The target is a ketosteroid isomerase-like protein from Pseudonocardiales.

Target sequence: MRLLDGVAAKRWDELPLLYAEDAHVTHPPHGPELNGREELRRHFAAAAEHGFDVRAEDVIVHETADPEVVIGEFRYRGTSGDQEIDAPRIFVMRIRGGLIVESRDYRVG

Starting nanobody sequence: QVQLQESGGGLVQAGGSLRLSCTVSGRTDSILFMGWFRQAAGKGREFVAAMNWISGRTYHTDSVKGRFTISKDSAKNTMYLQMNSLKPEDTAVYYCAHLVPFGGSFDDRNAGNWGQGTQVTVSS

Co-folded model of the target and the binder:
Amino acid sequence: MRLLDGVAAKRWDELPLLYAEDAHVTHPPHGPELNGREELRRHFAAAAEHGFDVRAEDVIVHETADPEVVIGEFRYRGTSGDQEIDAPRIFVMRIRGGLIVESRDYRVG
Amino acid sequence: QVQLQESGGGLVQAGGSLRLSCTVSGRTDSILFMGWFRQAAGKGREFVAAMNWISGRTYHTDSVKGRFTISKDSAKNTMYLQMNSLKPEDTAVYYCAHLVPFGGSFDDRNAGNWGQGTQVTVSS
Repeated sequence: MRLLDGVAAKRWDELPLLYAEDAHVTHPPHGPELNGREELRRHFAAAAEHGFDVRAEDVIVHETADPEVVIGEFRYRGTSGDQEIDAPRIFVMRIRGGLIVESRDYRVG
Repeated sequence: QVQLQESGGGLVQAGGSLRLSCTVSGRTDSILFMGWFRQAAGKGREFVAAMNWISGRTYHTDSVKGRFTISKDSAKNTMYLQMNSLKPEDTAVYYCAHLVPFGGSFDDRNAGNWGQGTQVTVSS
């Protein structure tokens, strides 16, 4: 939840700290892979520089039988430059010690 | 900001090879993903290849896999696209781009900066 709030508030420089130092983020099946805070820092910094102006809408959070694993369903809505964004997403995350240690970020469509 | 300039395009016969270059300048210490797109006449831009600037991991669209290789020379801040076994359907304007795959894919909506493009023409 703090991740999506930070994106909406454009706190791009704070977002890498929501992840563990060695966090692993993927976009299955063949999308980009991000390993560690430095890659995440660059990822979010690039988003800030390119003017992504989106917010998460229709957010549903599912807890699972594994207390470390949560699933977020939501849509990004807004703009990227002059393009409109309306993009459904499912993130499957493992949280340990209050930090995201793993995230599988699925796009729909 | 990141500035991009492509070079190396030209006319080549089918089966031939070309190497495209993309000179990257400006704020290069924040680059994570760079890549190549192409746009054939009358069509939209399509993803060709990308790389993770830190890890060196590469990504290619299926139609070029095995034929095209993306690489970089970090000392020169230059990205390359080695294109082998060229086909007439590879004819397009090729663009390098700084990619921000926030949406989880390397489509043209996730590109932040673009070069001006370089024409590649493959004759049959």

Every structure and every effect on binding described here was computed, not measured.

## Step 1: Position 109

I'd call histidine in place of the nanobody's Arg109 (numbered sequentially along the chain) neutral for predicted binding. This CDR3 arginine had rested against Gln83 in a target loop, and histidine did the same, so the contact apparently needed neither arginine's length nor its full charge. The starting design remained the baseline.

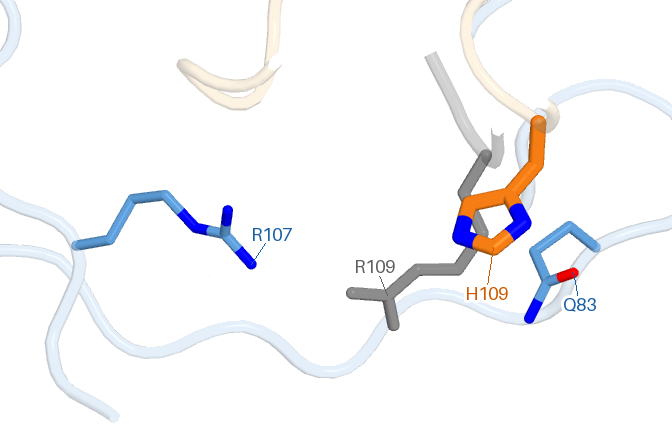
Histidine in place of Arg109 near target Gln83 and Arg107, with the old side chain in gray, the new one in orange and target residues in blue. Each close-up shows one of several predicted models, with close polar atoms joined by dashes; some don't hold up in repeat predictions, and the text doesn't count them.

## Step 2: Positions 57 and 59

With lysine in place of Arg57 and valine in place of Tyr59, both in CDR2, the model returned essentially unaltered binding. Lysine preserved the salt bridge to target Glu33, though not arginine's packing against it. Valine gave up the tyrosine's contact with target Pro32 and its hydrogen bond to the Glu33 backbone, and only grazed His30. Elsewhere, nanobody Arg27 paired with target Glu49 and nanobody Phe106 met target Gly31, which may have offset the losses. Neither substitution was kept.

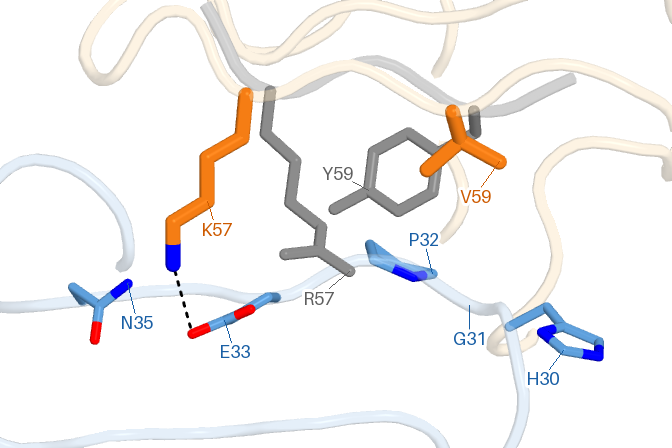
Lysine in place of Arg57 and valine in place of Tyr59, with target His30, Gly31, Pro32, Glu33 and Asn35.

## Step 3: Position 112

The predicted interaction benefited from asparagine in place of Gly112 in CDR3. Glycine had hardly reached target His50. Asparagine lay against Glu49 and His50 on the target helix, hydrogen-bonding to the His50 side chain and to the backbone of Ala46 and His50. An amide can both donate and accept hydrogen bonds, which probably suited this polar spot. The gain came even though nanobody Asp29 lost its backbone hydrogen bond to target Arg42 and nanobody Val100 slipped off His50. This variant became the baseline.

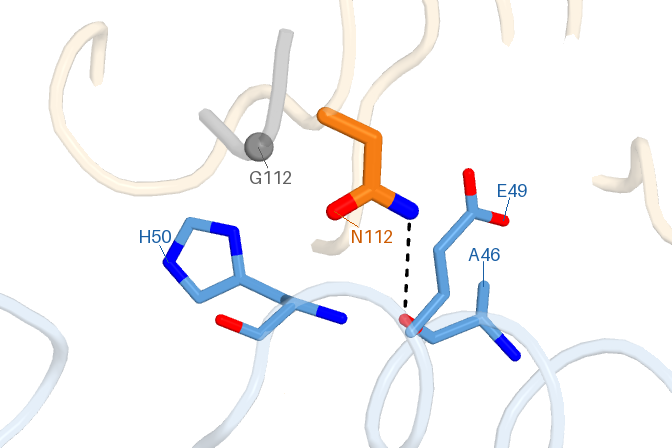
Asparagine in place of Gly112, with target Ala46, Glu49 and His50.

## Step 4: Position 102

I'd rate isoleucine in place of Phe102 as neutral for modelled binding. The CDR3 phenylalanine had reached a hydrophobic group of target residues: Val7, Trp12, Phe52 and Tyr76. The shorter isoleucine held on to Phe52 and picked up His50, while nanobody Arg57 packed against target Glu33 again. I infer that a nonpolar side chain could serve here without the ring's full reach. Phe102 stayed.

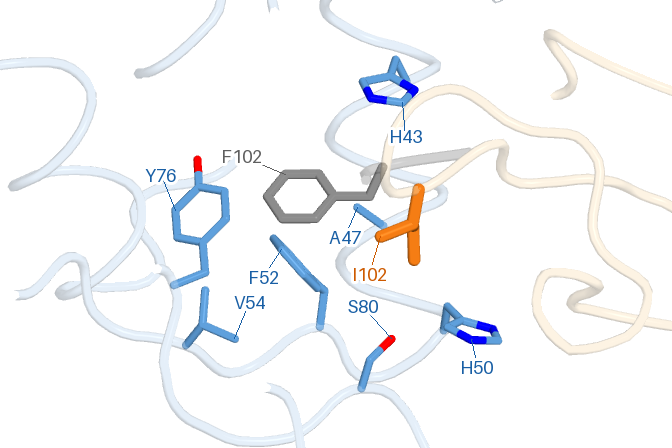
Isoleucine in place of Phe102, with target His43, Ala47, His50, Phe52, Val54, Tyr76 and Ser80.

## Step 5: Position 104

For leucine in place of Gly104 in CDR3, the model indicated impaired binding. Glycine had only skirted target His27, Gly31, Pro32 and Arg107, whereas leucine pressed against Arg89 and Arg107 on the target's strands. More contact was therefore no help. A greasy side chain may have been a poor neighbor for those charged groups, or the loop may have needed glycine's flexibility. The baseline kept Gly104.

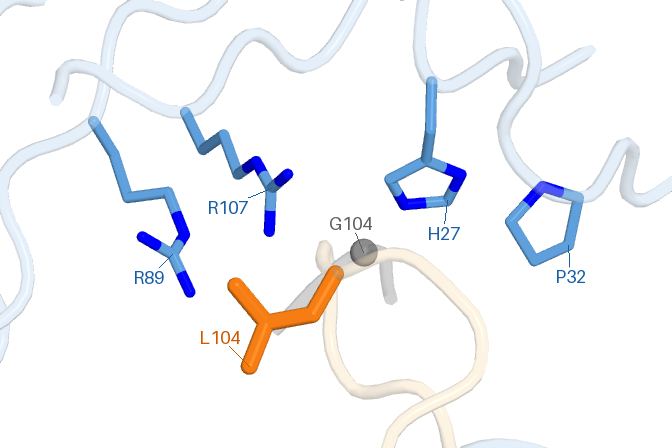
Leucine in place of Gly104, with target His27, Pro32, Arg89 and Arg107.

## Step 6: Positions 54 and 101

With valine in place of Ile54 in CDR2 and tyrosine in place of Pro101 in CDR3, the computed interaction improved. Valine covered target Glu39 and Arg42 just as isoleucine had. Proline had touched target Pro32 and His43; tyrosine retained Pro32 and exchanged His43 for His27.

Their neighbors shifted too. Nanobody Leu32 gained target Arg42, Val100 recovered His50, and Phe102 traded Trp12 for Ile85, while Tyr59 lost its hydrogen bond to the target's Glu33 backbone. The benefit may have come from this broader resettling, and I can't assign it to either substitution. Both entered the baseline.

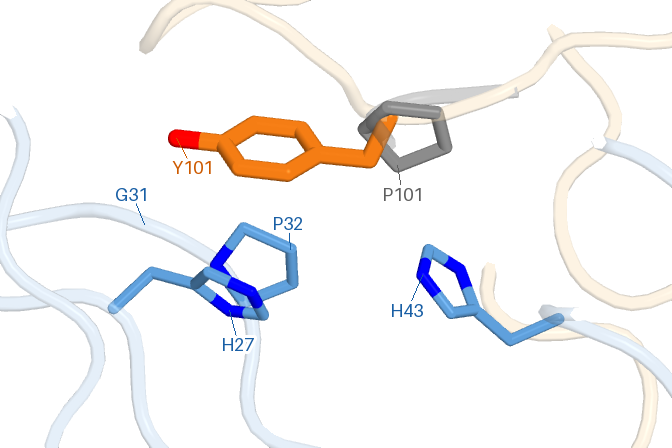
Tyrosine in place of Pro101, with target His27, Gly31, Pro32 and His43.

## Step 7: Position 103

Methionine in place of Gly103 in CDR3 was, I'd say, a draw for predicted binding. Glycine had been only loosely near target Arg89 and Arg107. Methionine reached target Phe52 and Ile85 and made a backbone hydrogen bond to Arg89. Next door, nanobody Phe102 left Ile85 for Trp12 and Ala47, and nanobody Gly104 hydrogen-bonded through its backbone to target Arg107. The added contacts don't explain the flat result, unless methionine was partly taking over surface that Phe102 had already covered. It was not adopted.

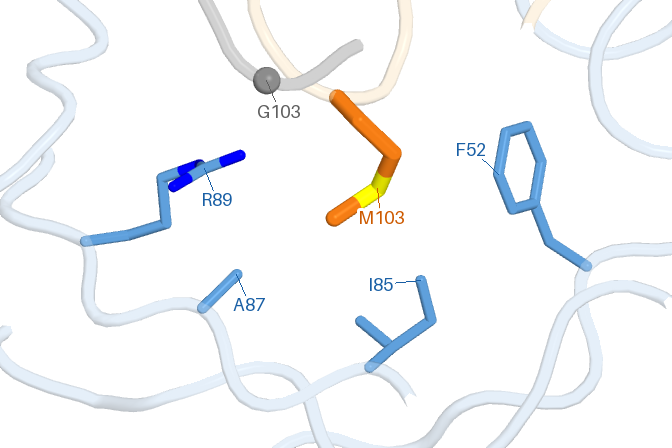
Methionine in place of Gly103, with target Phe52, Ile85, Ala87 and Arg89.

## Step 8: Positions 100 and 101

The model gave improved binding for phenylalanine in place of Val100 together with valine in place of Tyr101. Val100 had sat on Ala46, Ala47 and His50 of the target helix, and phenylalanine extended that footprint to His43 and Phe52. Alanines leave room for a broad ring, and the flanking aromatic side chains offer it good packing partners. Val101 kept target Pro32 but let go of His27, and nanobody Asp29 regained its backbone hydrogen bond to target Arg42. I suspect the ring mattered most, though this step alone could not separate the substitutions. Both were carried forward.

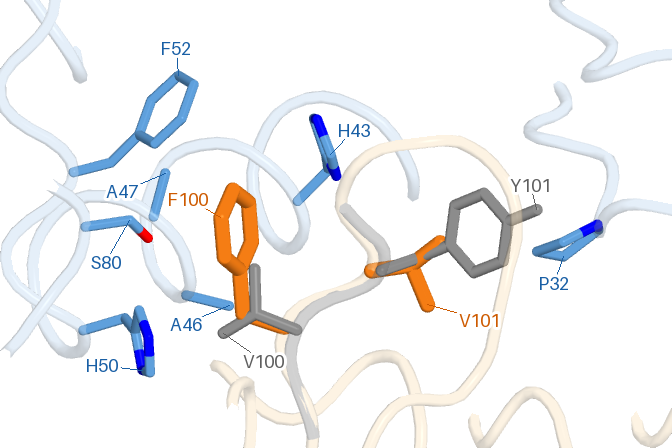
Phenylalanine in place of Val100 and valine in place of Tyr101, with target Pro32, His43, Ala46, Ala47, His50, Phe52 and Ser80.

## Step 9: Positions 101 and 103

The modelled interaction was little affected by tyrosine in place of Val101 combined with methionine in place of Gly103. Tyrosine added target His27 back to the Pro32 contact, while methionine, like glycine, merely brushed target Arg89 and Arg107. This variant differed from that of step 7 only in having Phe100, yet it matched a stronger baseline, which points to the phenylalanine as the source of the step 8 gain. The baseline was unchanged.

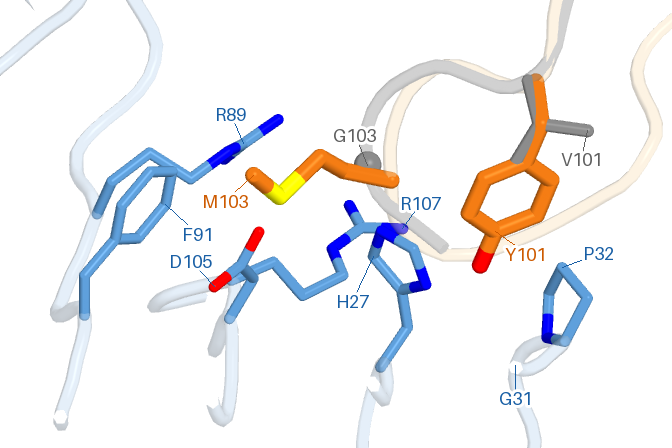
Tyrosine in place of Val101 and methionine in place of Gly103, with target His27, Gly31, Pro32, Arg89, Phe91, Asp105 and Arg107.

## Step 10: Positions 100 and 103

I'd call glutamine in place of Phe100, paired with methionine in place of Gly103, a loser for predicted binding. Glutamine still touched target Ala46, His50 and Phe52 but lost His43 and Ala47. Methionine now reached target Phe52 and Tyr76, with a backbone hydrogen bond to Arg89, and nanobody Phe102 moved from Ile85 to Val7 and Trp12. Since Met103 had made little difference in earlier steps, the likelier cause was trading a hydrophobic ring for a polar chain. The pair was dropped.

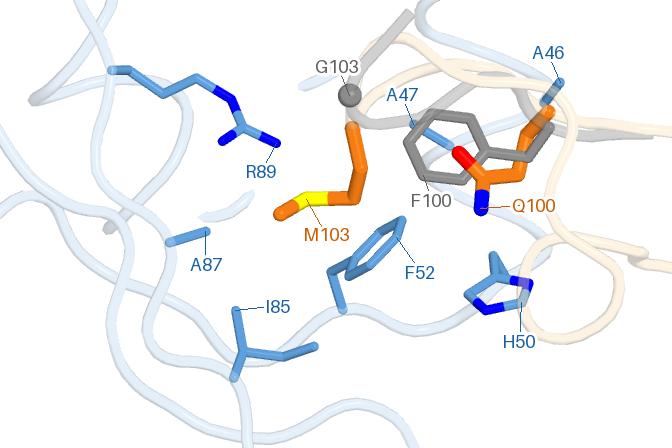
Glutamine in place of Phe100 and methionine in place of Gly103, with target Ala46, Ala47, His50, Phe52, Ile85, Ala87 and Arg89.

## Step 11: Positions 33 and 99

For tyrosine in place of Phe33 in CDR1 and lysine in place of Leu99 in CDR3, the model indicated severely impaired binding. Phe33 had lain against target Pro32 and Leu34, and Leu99 had only just reached target Ala46. The variant could not be placed on the target with any confidence, so there were no new contacts to interpret. A hydroxyl may have been unwelcome on that nonpolar patch, or a charge may have disturbed the base of CDR3. Neither substitution was retained.

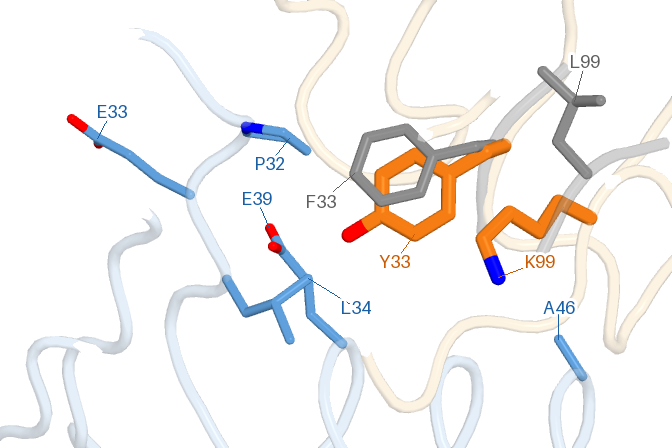
Tyrosine in place of Phe33 and lysine in place of Leu99, laid onto the earlier design's pose, with target Pro32, Glu33, Leu34, Glu39 and Ala46.

## Step 12: Positions 52 and 100

The predicted interaction suffered badly with tyrosine in place of the nanobody's Asn52 and valine in place of Phe100. Asn52, in CDR2, had hydrogen-bonded to target Glu39, and Phe100 had spanned the patch from His43 to Phe52. Again no reliable binding arrangement emerged. Earlier designs had docked with Val100, so I suspect the bulky tyrosine fitted poorly beside Glu39, although it was never tested alone. The baseline stood.

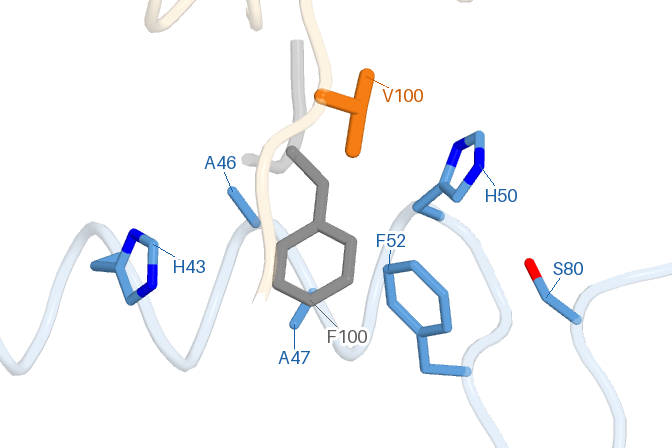
Valine in place of Phe100, with target His43, Ala46, Ala47, His50, Phe52 and Ser80.

## Step 13: Position 100

I'd count serine in place of Phe100 as a loss for computed binding. Of the ring's target partners, serine retained only Ala46, and nanobody Phe102 also came off target Ile85. CDR2 drew closer to target Glu33, with Asn52 and Tyr59 hydrogen-bonding to its backbone and Arg57 packing against it, but that did not compensate. As a lone substitution, this was the most direct evidence that position 100 benefited from a large hydrophobic side chain. Phe100 remained.

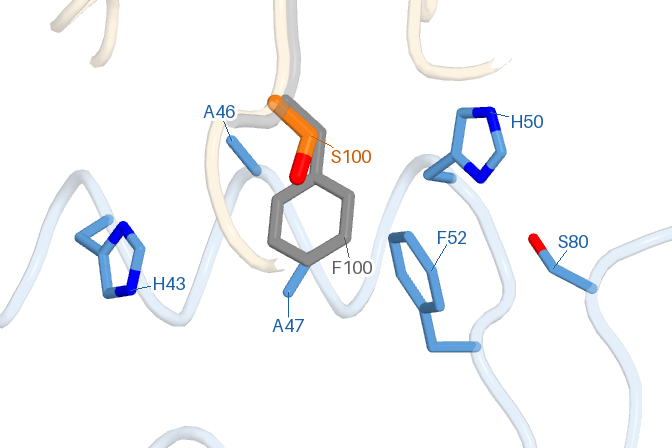
Serine in place of Phe100, with target His43, Ala46, Ala47, His50, Phe52 and Ser80.

## Step 14: Positions 98 and 110

The model's verdict on lysine in place of His98 and leucine in place of Asn110, both in CDR3, was greatly impaired binding. Neither original residue had made more than glancing contact. Lysine formed a salt bridge with target Glu49 and leucine settled on target His50, but nanobody Asn112 lost both its packing and its hydrogen bond with that histidine. The new contacts may thus have displaced a more valuable one. Both substitutions were discarded.

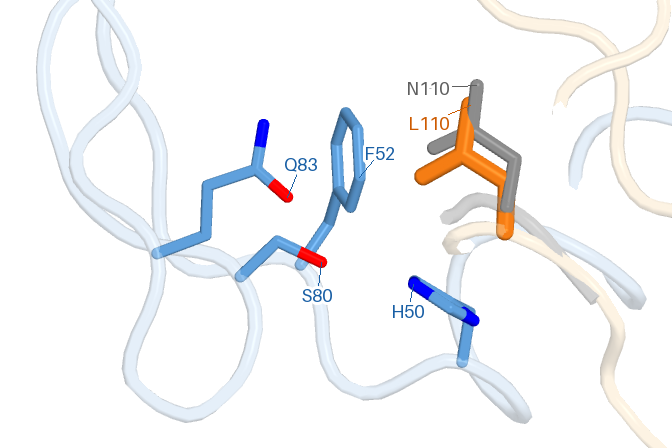
Leucine in place of Asn110, with target His50, Phe52, Ser80 and Gln83.

## Step 15: Positions 109 and 110

With isoleucine in place of Arg109 and threonine in place of Asn110, the modelled interaction weakened sharply. Isoleucine lost target Gln83 and found no lasting partner. Threonine packed against and hydrogen-bonded to target His50, which asparagine had scarcely approached. Nanobody Asp108 also gained a salt bridge to target Arg107, and Tyr59 a hydrogen bond to the Glu33 backbone.

These contacts don't account for so large a drop. Both variants that replaced Asn110 fared badly, hinting that it helped shape the loop, but each carried another substitution. The baseline kept Arg109 and Asn110.

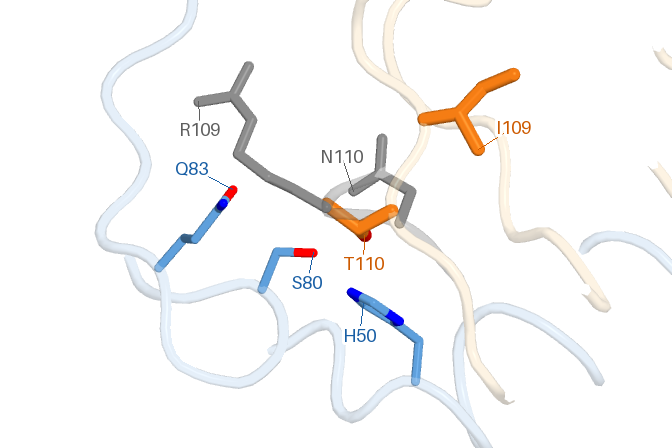
Isoleucine in place of Arg109 and threonine in place of Asn110, with target His50, Ser80 and Gln83.

## Step 16: Positions 55 and 112

I'd judge threonine in place of Ser55 in CDR2, together with serine in place of Asn112, a setback for predicted binding. Position 55 stayed on the fringe of target Glu39. Ser112 still lay against target Glu49 and His50 but lacked asparagine's hydrogen bonds to His50 and the Ala46 backbone. Nanobody Val54 also lost Glu39 and Phe100 lost His43, while new contacts from His98, Val101 and Ala111 failed to make up the difference. In light of step 3, I suspect serine was too short to replace the amide. The pair was not kept.

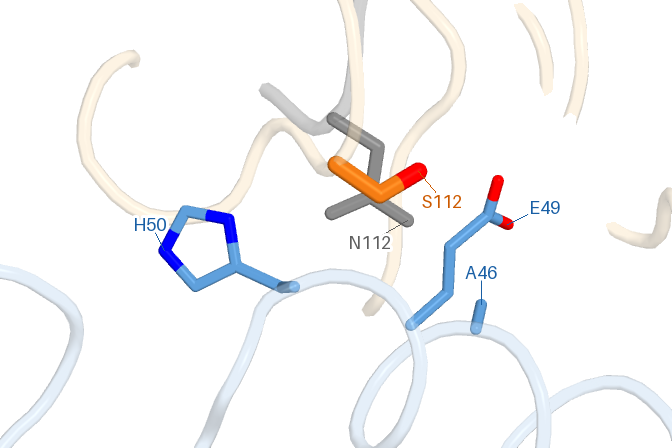
Serine in place of Asn112, with target Ala46, Glu49 and His50.

## The resulting design

The best design overall was the baseline from step 8, with valine in place of Ile54, phenylalanine in place of Val100, valine in place of Pro101 and asparagine in place of Gly112. Its predicted binding was far better than that of the starting nanobody, although confidence in the modelled interface was only moderate.

Final sequence: QVQLQESGGGLVQAGGSLRLSCTVSGRTDSILFMGWFRQAAGKGREFVAAMNWVSGRTYHTDSVKGRFTISKDSAKNTMYLQMNSLKPEDTAVYYCAHLFVFGGSFDDRNANNWGQGTQVTVSS

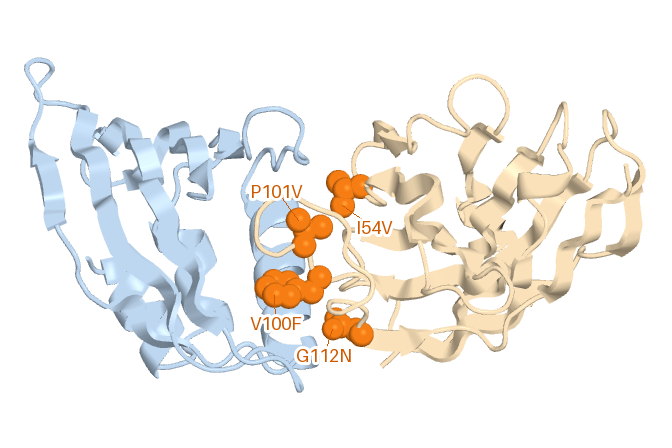
The whole final complex, with the target in pale blue, the nanobody in pale orange and the side chains that differ from the start as orange spheres.

## What the target wants

The predictions favored, above all, a close fit along the target helix that ends near His50. That meant a large hydrophobic ring at nanobody position 100, covering His43, Ala46, Ala47, His50 and Phe52, and an asparagine at 112, hydrogen-bonding to His50 and the Ala46 backbone. Nonpolar phenylalanine or isoleucine served at 102, against target Phe52, while 101 accepted valine or tyrosine over Pro32.

The CDR1 and CDR2 contacts were less directly tested. The favored design had hydrophobic Leu32 and Phe33 against target Leu34, Asn52 hydrogen-bonding to target Glu39, a branched aliphatic residue at 54 over Glu39 and Arg42, and a positive charge at 57 facing Glu33.

The predictions argued against small or polar side chains at nanobody position 100 and against leucine at 104, and found no reward for methionine at 103. On the weaker evidence of paired substitutions, they also favored leaving the nanobody's Phe33, Asn52, His98, Leu99 and Asn110 alone, and avoiding new contacts with target His50 that come at the expense of Asn112.